The starting design is a helical minibinder of 72 residues, set against translation initiation factor IF-3 from Chloroflexota. Its first helix lies along a helix of the target and reaches the neighboring strands, while its second helix meets a target loop.

Target sequence: MAKDYRVNERIRTPSVRLVSGDDQSNSRILKISEALEMASENGLDLVEVSPNQDPPVCRLLDYGKFKYDISKREKKNKSKTVQSQREVRLRPGTSNHDIQLKVKKIRDLLDSGSKVRIAVMLRGRELAHPEVAMKVLRNVAEGVKDIAKLDKAPANEGRNISLVVSPGLPPGTLKKNEKATNK

Starting binder sequence: SEEEEELREQARIVREVLRELYLIALRFRISADELREAQRQLGRSFGFEELPPIREVFEEESERLLEAYEAQ

Predicted complex (target, then binder):
Amino acid sequence: MAKDYRVNERIRTPSVRLVSGDDQSNSRILKISEALEMASENGLDLVEVSPNQDPPVCRLLDYGKFKYDISKREKKNKSKTVQSQREVRLRPGTSNHDIQLKVKKIRDLLDSGSKVRIAVMLRGRELAHPEVAMKVLRNVAEGVKDIAKLDKAPANEGRNISLVVSPGLPPGTLKKNEKATNK
Amino acid sequence: SEEEEELREQARIVREVLRELYLIALRFRISADELREAQRQLGRSFGFEELPPIREVFEEESERLLEAYEAQ
Repeated sequence: MAKDYRVNERIRTPSVRLVSGDDQSNSRILKISEALEMASENGLDLVEVSPNQDPPVCRLLDYGKFKYDISKREKKNKSKTVQSQREVRLRPGTSNHDIQLKVKKIRDLLDSGSKVRIAVMLRGRELAHPEVAMKVLRNVAEGVKDIAKLDKAPANEGRNISLVVSPGLPPGTLKKNEKATNK
Repeated sequence: SEEEEELREQARIVREVLRELYLIALRFRISADELREAQRQLGRSFGFEELPPIREVFEEESERLLEAYEAQ
């Protein structure tokens, strides 16, 4: 949930620093009653944007729009965070030995808390034989089934077939022991 | 004819793709709804005209898969 801001009558300080404009170029200290009157006269909200200042910093703005803009920025920032999801790529011709090496890598990533996209890349004539890619994908997935859950079932993404697994246990599996103390 | 052999090869490929999908579904115990959605996505994306019933895909192995989904 996005953090709520104090708005209008929720602002309980006797005075506020009212900032007009994008920069700190103009600000003035007003009694709360005067700031609220200005907000009402302009058809806007008095929003406490920096509560930790003395006096708190406020702006006159449309709070609904302000919340929407902040929520939009937070969604954009979260979509840029790819550190919790990793990708491991394979080929349809991946040997059984190399499949096991990839399984080890995927298990390490899952143990560290990452989601893992497992993708079998297809090129040229391999595109005509998706069943080969599916067999590789199944073999890798079976190697991690004991410590993972399936977040996204196998899907064709054009030039690859992929699935997504995340840390977790299948339904009906007990979680490993957890130590809650440091000593 | 060559056209008939190509259709049989395509049907075999479809069956094998679905078999592997069903084995993954069984191992991860995904719901019947999730399996059907994945099956449809793969079918559409690979141009499968019709999807064979589970029984035709698994012949003798279908009992385990059917039991898993009937228990849901």

All structures and binding effects here come from computed models of the complex, not from measurements. Each candidate is made from the best design so far, called the parent, and compared with it.

What happens with arginine in place of the binder's Glu5, a first-helix residue with no lasting contact with the target? Predicted binding stays about the same, and the parent is kept. The arginine finds no partner either, which may explain why reversing the charge matters so little.

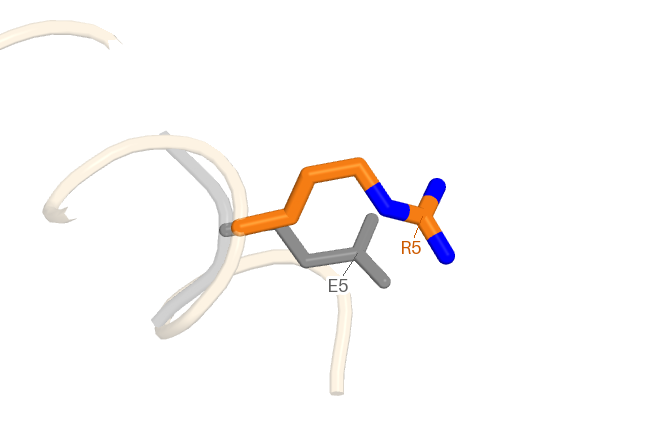
Arginine in place of Glu5, with the old side chain gray and the new one orange; target residues, blue in close-ups, are too distant to appear here. In every panel, a dashed line is a polar contact in that particular model; the text follows the consensus of the predictions, so the two can differ.

One position along, what about arginine in place of Glu6, which also lacks a steady partner on the target? This change is expected neither to help nor to hurt, and it is dropped. Arg6 remains outside the interface.

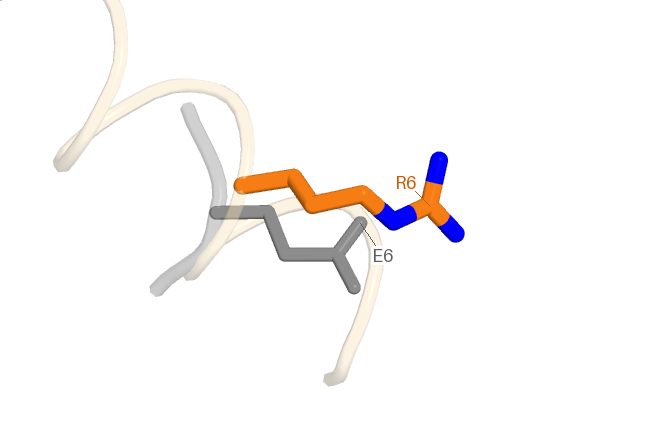
Arginine in place of Glu6, with no target residue near enough to draw.

How does the binder fare with isoleucine in place of Leu7, leucine in place of Arg27 and leucine in place of Phe46? Leu7 has no steady partner. Arg27, late in the first helix, forms a salt bridge with the target's Glu142 but also lies against its positively charged Lys145. Phe46, in the second helix, touches the target's Pro130, Asn156 and Ile161.

This candidate is predicted to bind more tightly and becomes the parent. Leu27 rests against the target's Ala141, Glu142 and Lys145, Leu46 keeps Pro130 and Asn156, and Ile7 stays out of contact. Leu27 may help by removing the repulsion with Lys145, but the three changes arrive together and none can claim the gain.

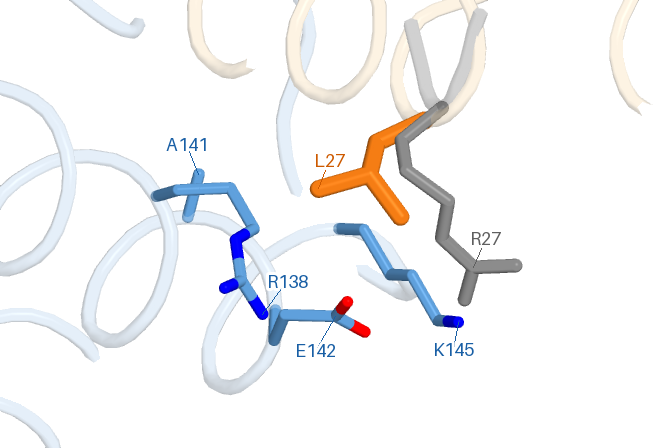
Leucine in place of Arg27, beside the target's Arg138, Ala141, Glu142 and Lys145.

What follows from glutamine in place of Glu20 and tyrosine in place of Ala38? Glu20, in the first helix, lies against the target's Met134 and Lys135 and forms a salt bridge with Arg138. Ala38, in the second, only grazes the target's Ala153. The pair leaves predicted binding essentially level and is not kept. Gln20 retains Met134 and Lys135 and hydrogen bonds to Arg138, while Tyr38 leans on Ala153. The salt bridge may be dispensable, or the new contacts may offset its loss.

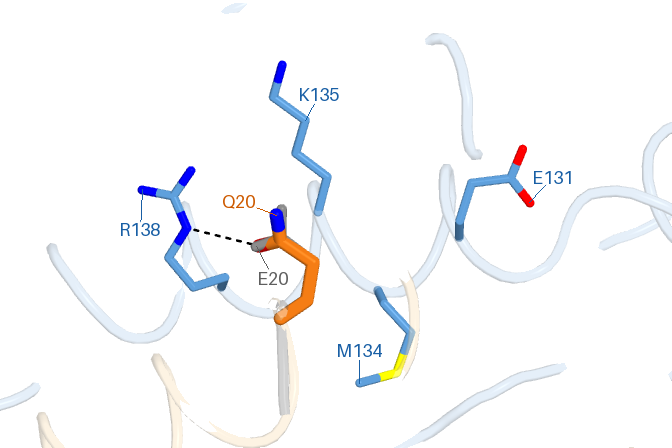
Glutamine in place of Glu20 near the target's Glu131, Met134, Lys135 and Arg138, with the old binder laid onto the new pose.

In the middle of the first helix, what comes of phenylalanine in place of Glu16 and asparagine in place of Val17? Glu16 sits against the target's like-charged Glu131, and Val17 nestles among its Pro130, Glu131 and Met134.

The candidate is predicted to bind far more weakly and is discarded. Both new residues touch only Glu131. The binder's Arg12 also loses a salt bridge with Glu131, and its Leu42 parts from the target's Met134 and Ala155. Polar asparagine probably suits the nonpolar Pro130 and Met134 poorly, though the phenylalanine may share the blame.

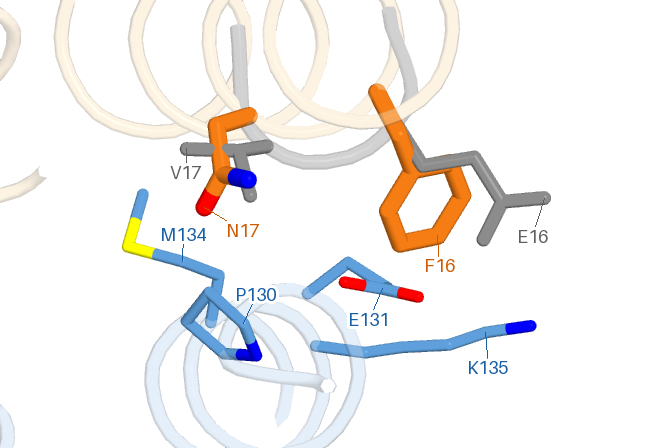
Asparagine in place of Val17 and phenylalanine in place of Glu16, with the target's Pro130, Glu131, Met134 and Lys135.

What of glutamate in place of Arg40 and alanine in place of Ser45, both in the second helix? Arg40 has no stable contact, while Ser45 touches the target's Asn156 and makes a backbone hydrogen bond to it. Little difference in binding is expected, so the parent stands. Glu40 stays out of contact, and Ala45 still touches Asn156 without the hydrogen bond, suggesting that this bond contributes little.

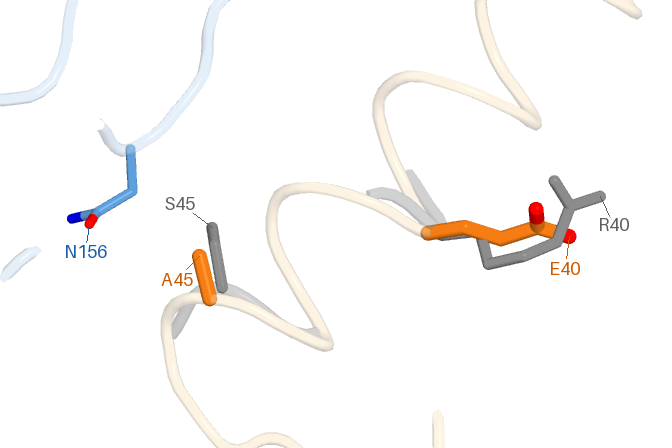
Alanine in place of Ser45 and glutamate in place of Arg40, with the target's Asn156 and the old binder laid onto the new pose.

In the third helix, Glu70 has no regular contact with the target. What does arginine in place of Glu70 do? Predicted binding hardly moves, and the change is left behind. Arg70 likewise stays clear of the interface.

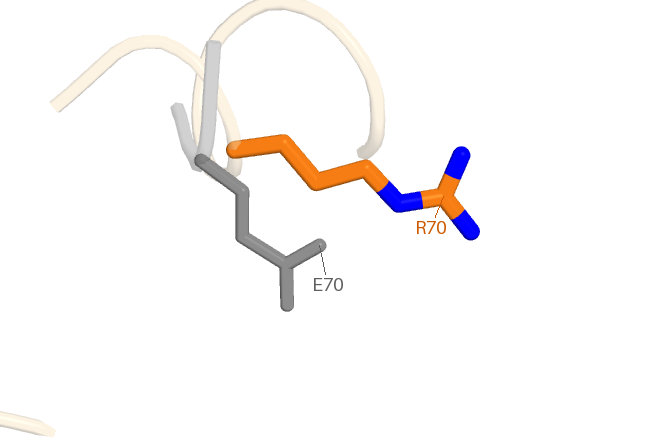
Arginine in place of Glu70, with no target residue close enough to show.

What about tyrosine in place of Glu20, the residue that lies along the target's Met134 and Lys135 and pairs with its Arg138? The candidate is expected to bind about as well as the parent, which stays. Tyr20 covers the same residues without a salt bridge, so its ring may make up for the missing charge pair.

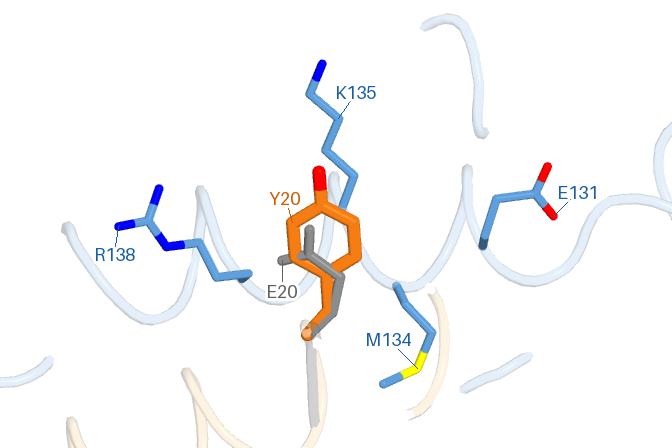
Tyrosine in place of Glu20, beside the target's Glu131, Met134, Lys135 and Arg138.

How do asparagine in place of Ile13 and histidine in place of Leu42 work out? Ile13, in the first helix, touches the target's Pro130 and Glu131. Leu42, in the second, touches its Met134, Ala155 and Asn156.

Together they are expected to help, and both pass into the new parent. Asn13 keeps only Glu131, and the binder's Arg12 loses its salt bridge there. His42 stays on Ala155 and hydrogen bonds to the backbone of the target's Pro154, while the binder's Gln41 now touches Ala155 and bonds to the backbone of Asn156. Loops often leave backbone groups free for polar partners, and these new bonds may outweigh the losses around position 13.

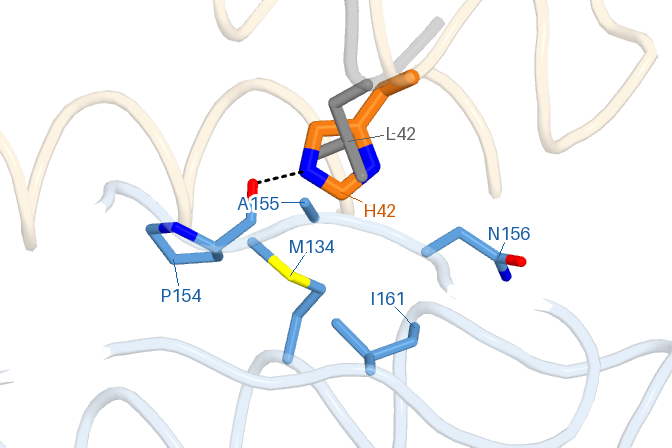
Histidine in place of Leu42, with the target's Met134, Pro154, Ala155, Asn156 and Ile161.

What results from leucine in place of Glu20 and valine in place of Leu21? Glu20 still pairs with the target's Arg138, and its neighbor Leu21 spans the target's Met134 and Pro154.

Predicted binding falls sharply, so neither change is kept. Leu20 lies against Met134, Lys135 and Arg138, Val21 reaches only Met134, and nearby contacts shift, with the binder's Leu23 leaving Arg138. Since earlier candidates tolerate losing the salt bridge, the shorter valine is a plausible cause, although it is not tested alone.

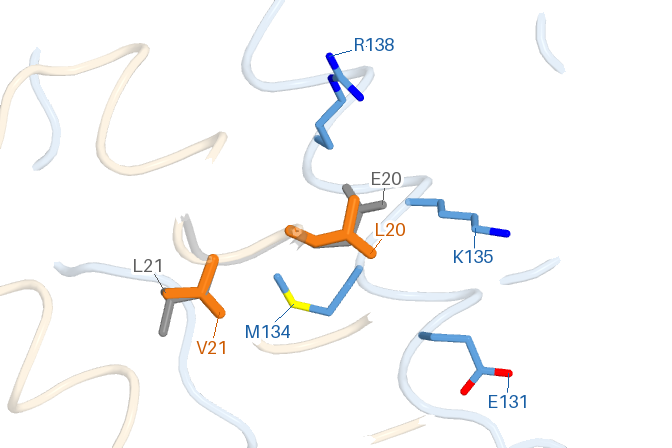
Leucine in place of Glu20 and valine in place of Leu21 near the target's Glu131, Met134, Lys135 and Arg138, with the old binder laid onto the new pose.

Leu23, in the first helix, leans on the target's Arg138. What happens with aspartate in place of Leu23? No real change in binding is predicted, and the parent remains. Asp23 touches Arg138 but forms no salt bridge, a reminder that neighboring opposite charges need not pair.

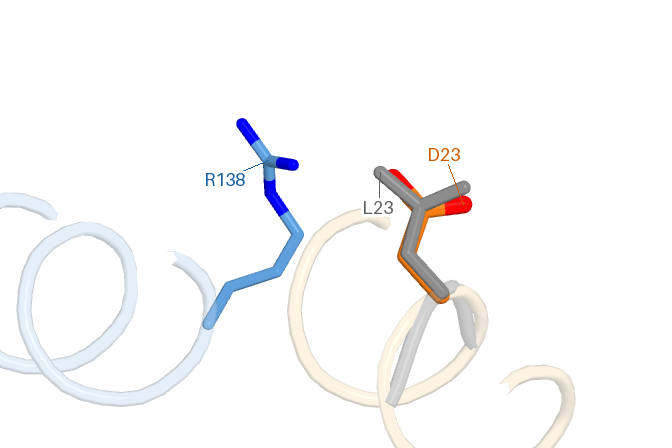
Aspartate in place of Leu23, next to the target's Arg138.

How does the design respond to arginine in place of Ile24 and asparagine in place of Leu46? Ile24, in the first helix, fits among the target's Leu137, Arg138 and Pro154, while Leu46 rests on its Pro130 and Asn156.

The pair is expected to hurt badly and is rejected. The model no longer places the binder reliably, so the new contacts cannot be read. A long, charged arginine would plausibly fit poorly in a largely nonpolar site beside Arg138, but either change could be responsible.

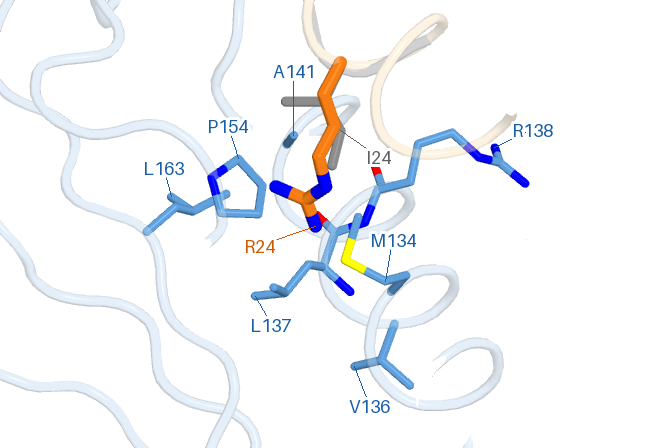
Arginine in place of Ile24, laid onto the parent's pose, with the target's Met134, Val136, Leu137, Arg138, Ala141, Pro154 and Leu163.

What about arginine in place of Gln10, a first-helix residue with no consistent target partner? Much weaker binding is predicted, and the parent is retained. Arg10 has no steady partner either. Elsewhere, the binder's Glu16 loses both its salt bridge with the target's Lys135 and its closeness to Glu131, and the binder's Gln41 loses its bond to Asn156. The effect may be indirect, as contacts at position 10 do not explain it.

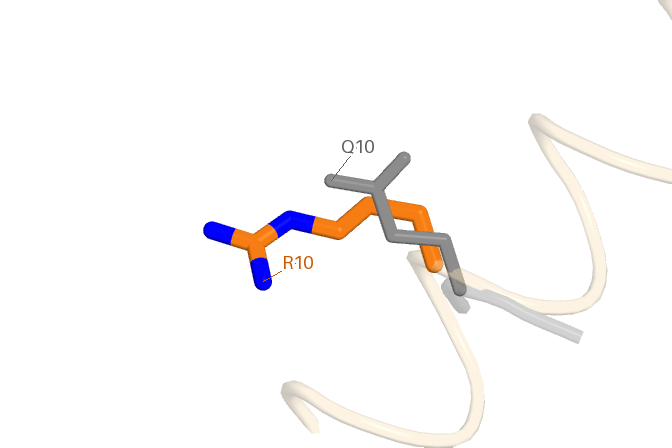
Arginine in place of Gln10, with no target residue within drawing range.

What comes of isoleucine in place of Asn13, which touches only the target's Glu131? This return to the starting residue is predicted to bind more tightly and becomes the parent. Ile13 covers the target's Pro130 as well as Glu131, and the binder's Arg12 regains its salt bridge. A nonpolar side chain probably suits the proline ring better. This candidate also differs from the earlier Leu42 parent only by His42, which points to the histidine as the source of that paired gain.

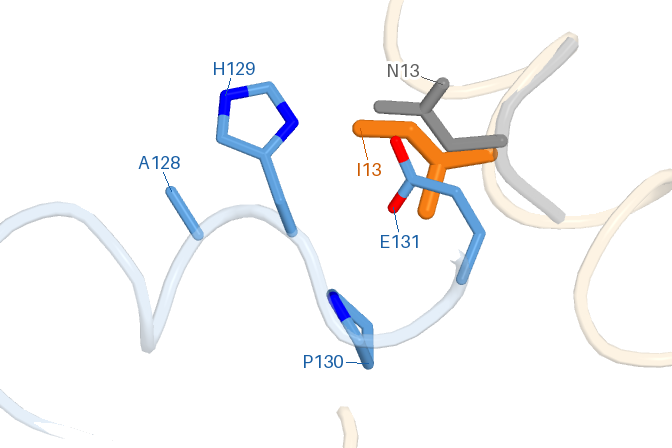
Isoleucine in place of Asn13, with the target's Ala128, His129, Pro130 and Glu131.

How do asparagine in place of Leu46 and arginine in place of Glu70 fare? Leu46 lies on the target's Pro130 and Asn156, and Glu70 is outside the interface. These changes are expected to hurt a great deal and are dropped. Asn46 merely brushes Pro130, and Arg70 finds no partner. Because Arg70 alone makes little difference in an earlier parent, the likely cause is the loss of leucine's nonpolar contact.

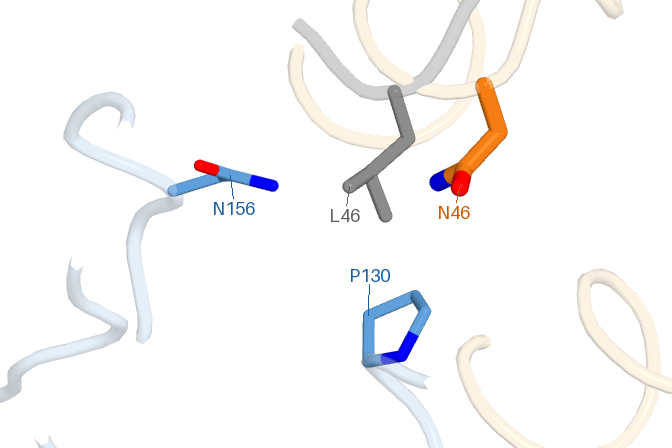
Asparagine in place of Leu46, with the target's Pro130 and Asn156.

What happens with arginine in place of Gln10 and leucine in place of His42? Gln10 has no lasting contact, while His42 touches the target's Ala155 and bonds to the backbone of Pro154.

This candidate is predicted to bind more weakly, so the parent stays. Leu42 touches the target's Met134, Ala155 and Asn156, but its side chain cannot make the hydrogen bond. Arg10 remains unpaired, and the binder's Glu16 again loses its salt bridge with Lys135. Given the earlier results, either change may contribute.

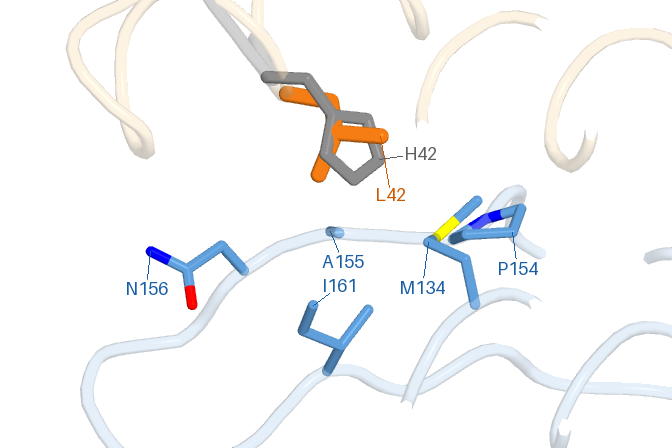
Leucine in place of His42, with the target's Met134, Pro154, Ala155, Asn156 and Ile161.

The best design is therefore the parent with Ile13 restored. It carries isoleucine in place of Leu7, leucine in place of Arg27, histidine in place of Leu42 and leucine in place of Phe46. It is predicted to bind far more tightly than the start, with a confidently modelled interface.

Final binder sequence: SEEEEEIREQARIVREVLRELYLIALLFRISADELREAQRQHGRSLGFEELPPIREVFEEESERLLEAYEAQ

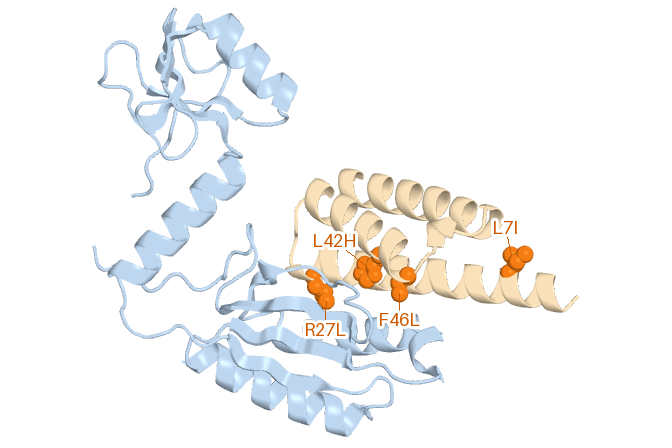
The final complex, with the target pale blue, the binder pale orange and the side chains that differ from the start as orange spheres.

Against this target, the predictions favor a nonpolar stripe along the binder's first helix. Ile13 and Val17 cover the target's Pro130, Leu21 and Ile24 meet its Met134, Leu137 and Pro154, and Leu27 lies by its Ala141. The binder's Phe28 and Ile30 extend the stripe to the target's strands, though neither is varied. In the second helix, the predictions favor leucine at 46 and a histidine at 42 that can hydrogen bond to the target's loop backbone.

Along the edge, the binder's Arg12, Glu16 and Glu20 pair with the target's Glu131, Lys135 and Arg138, although position 20 also accepts glutamine or tyrosine. Charge reversals at binder positions 5, 6, 40 and 70 appear to offer little. The predictions argue against arginine at 10, asparagine at 13 or 46 and, on the less certain evidence of paired changes, a polar residue at 17, a shorter one at 21 or a charged one at 24.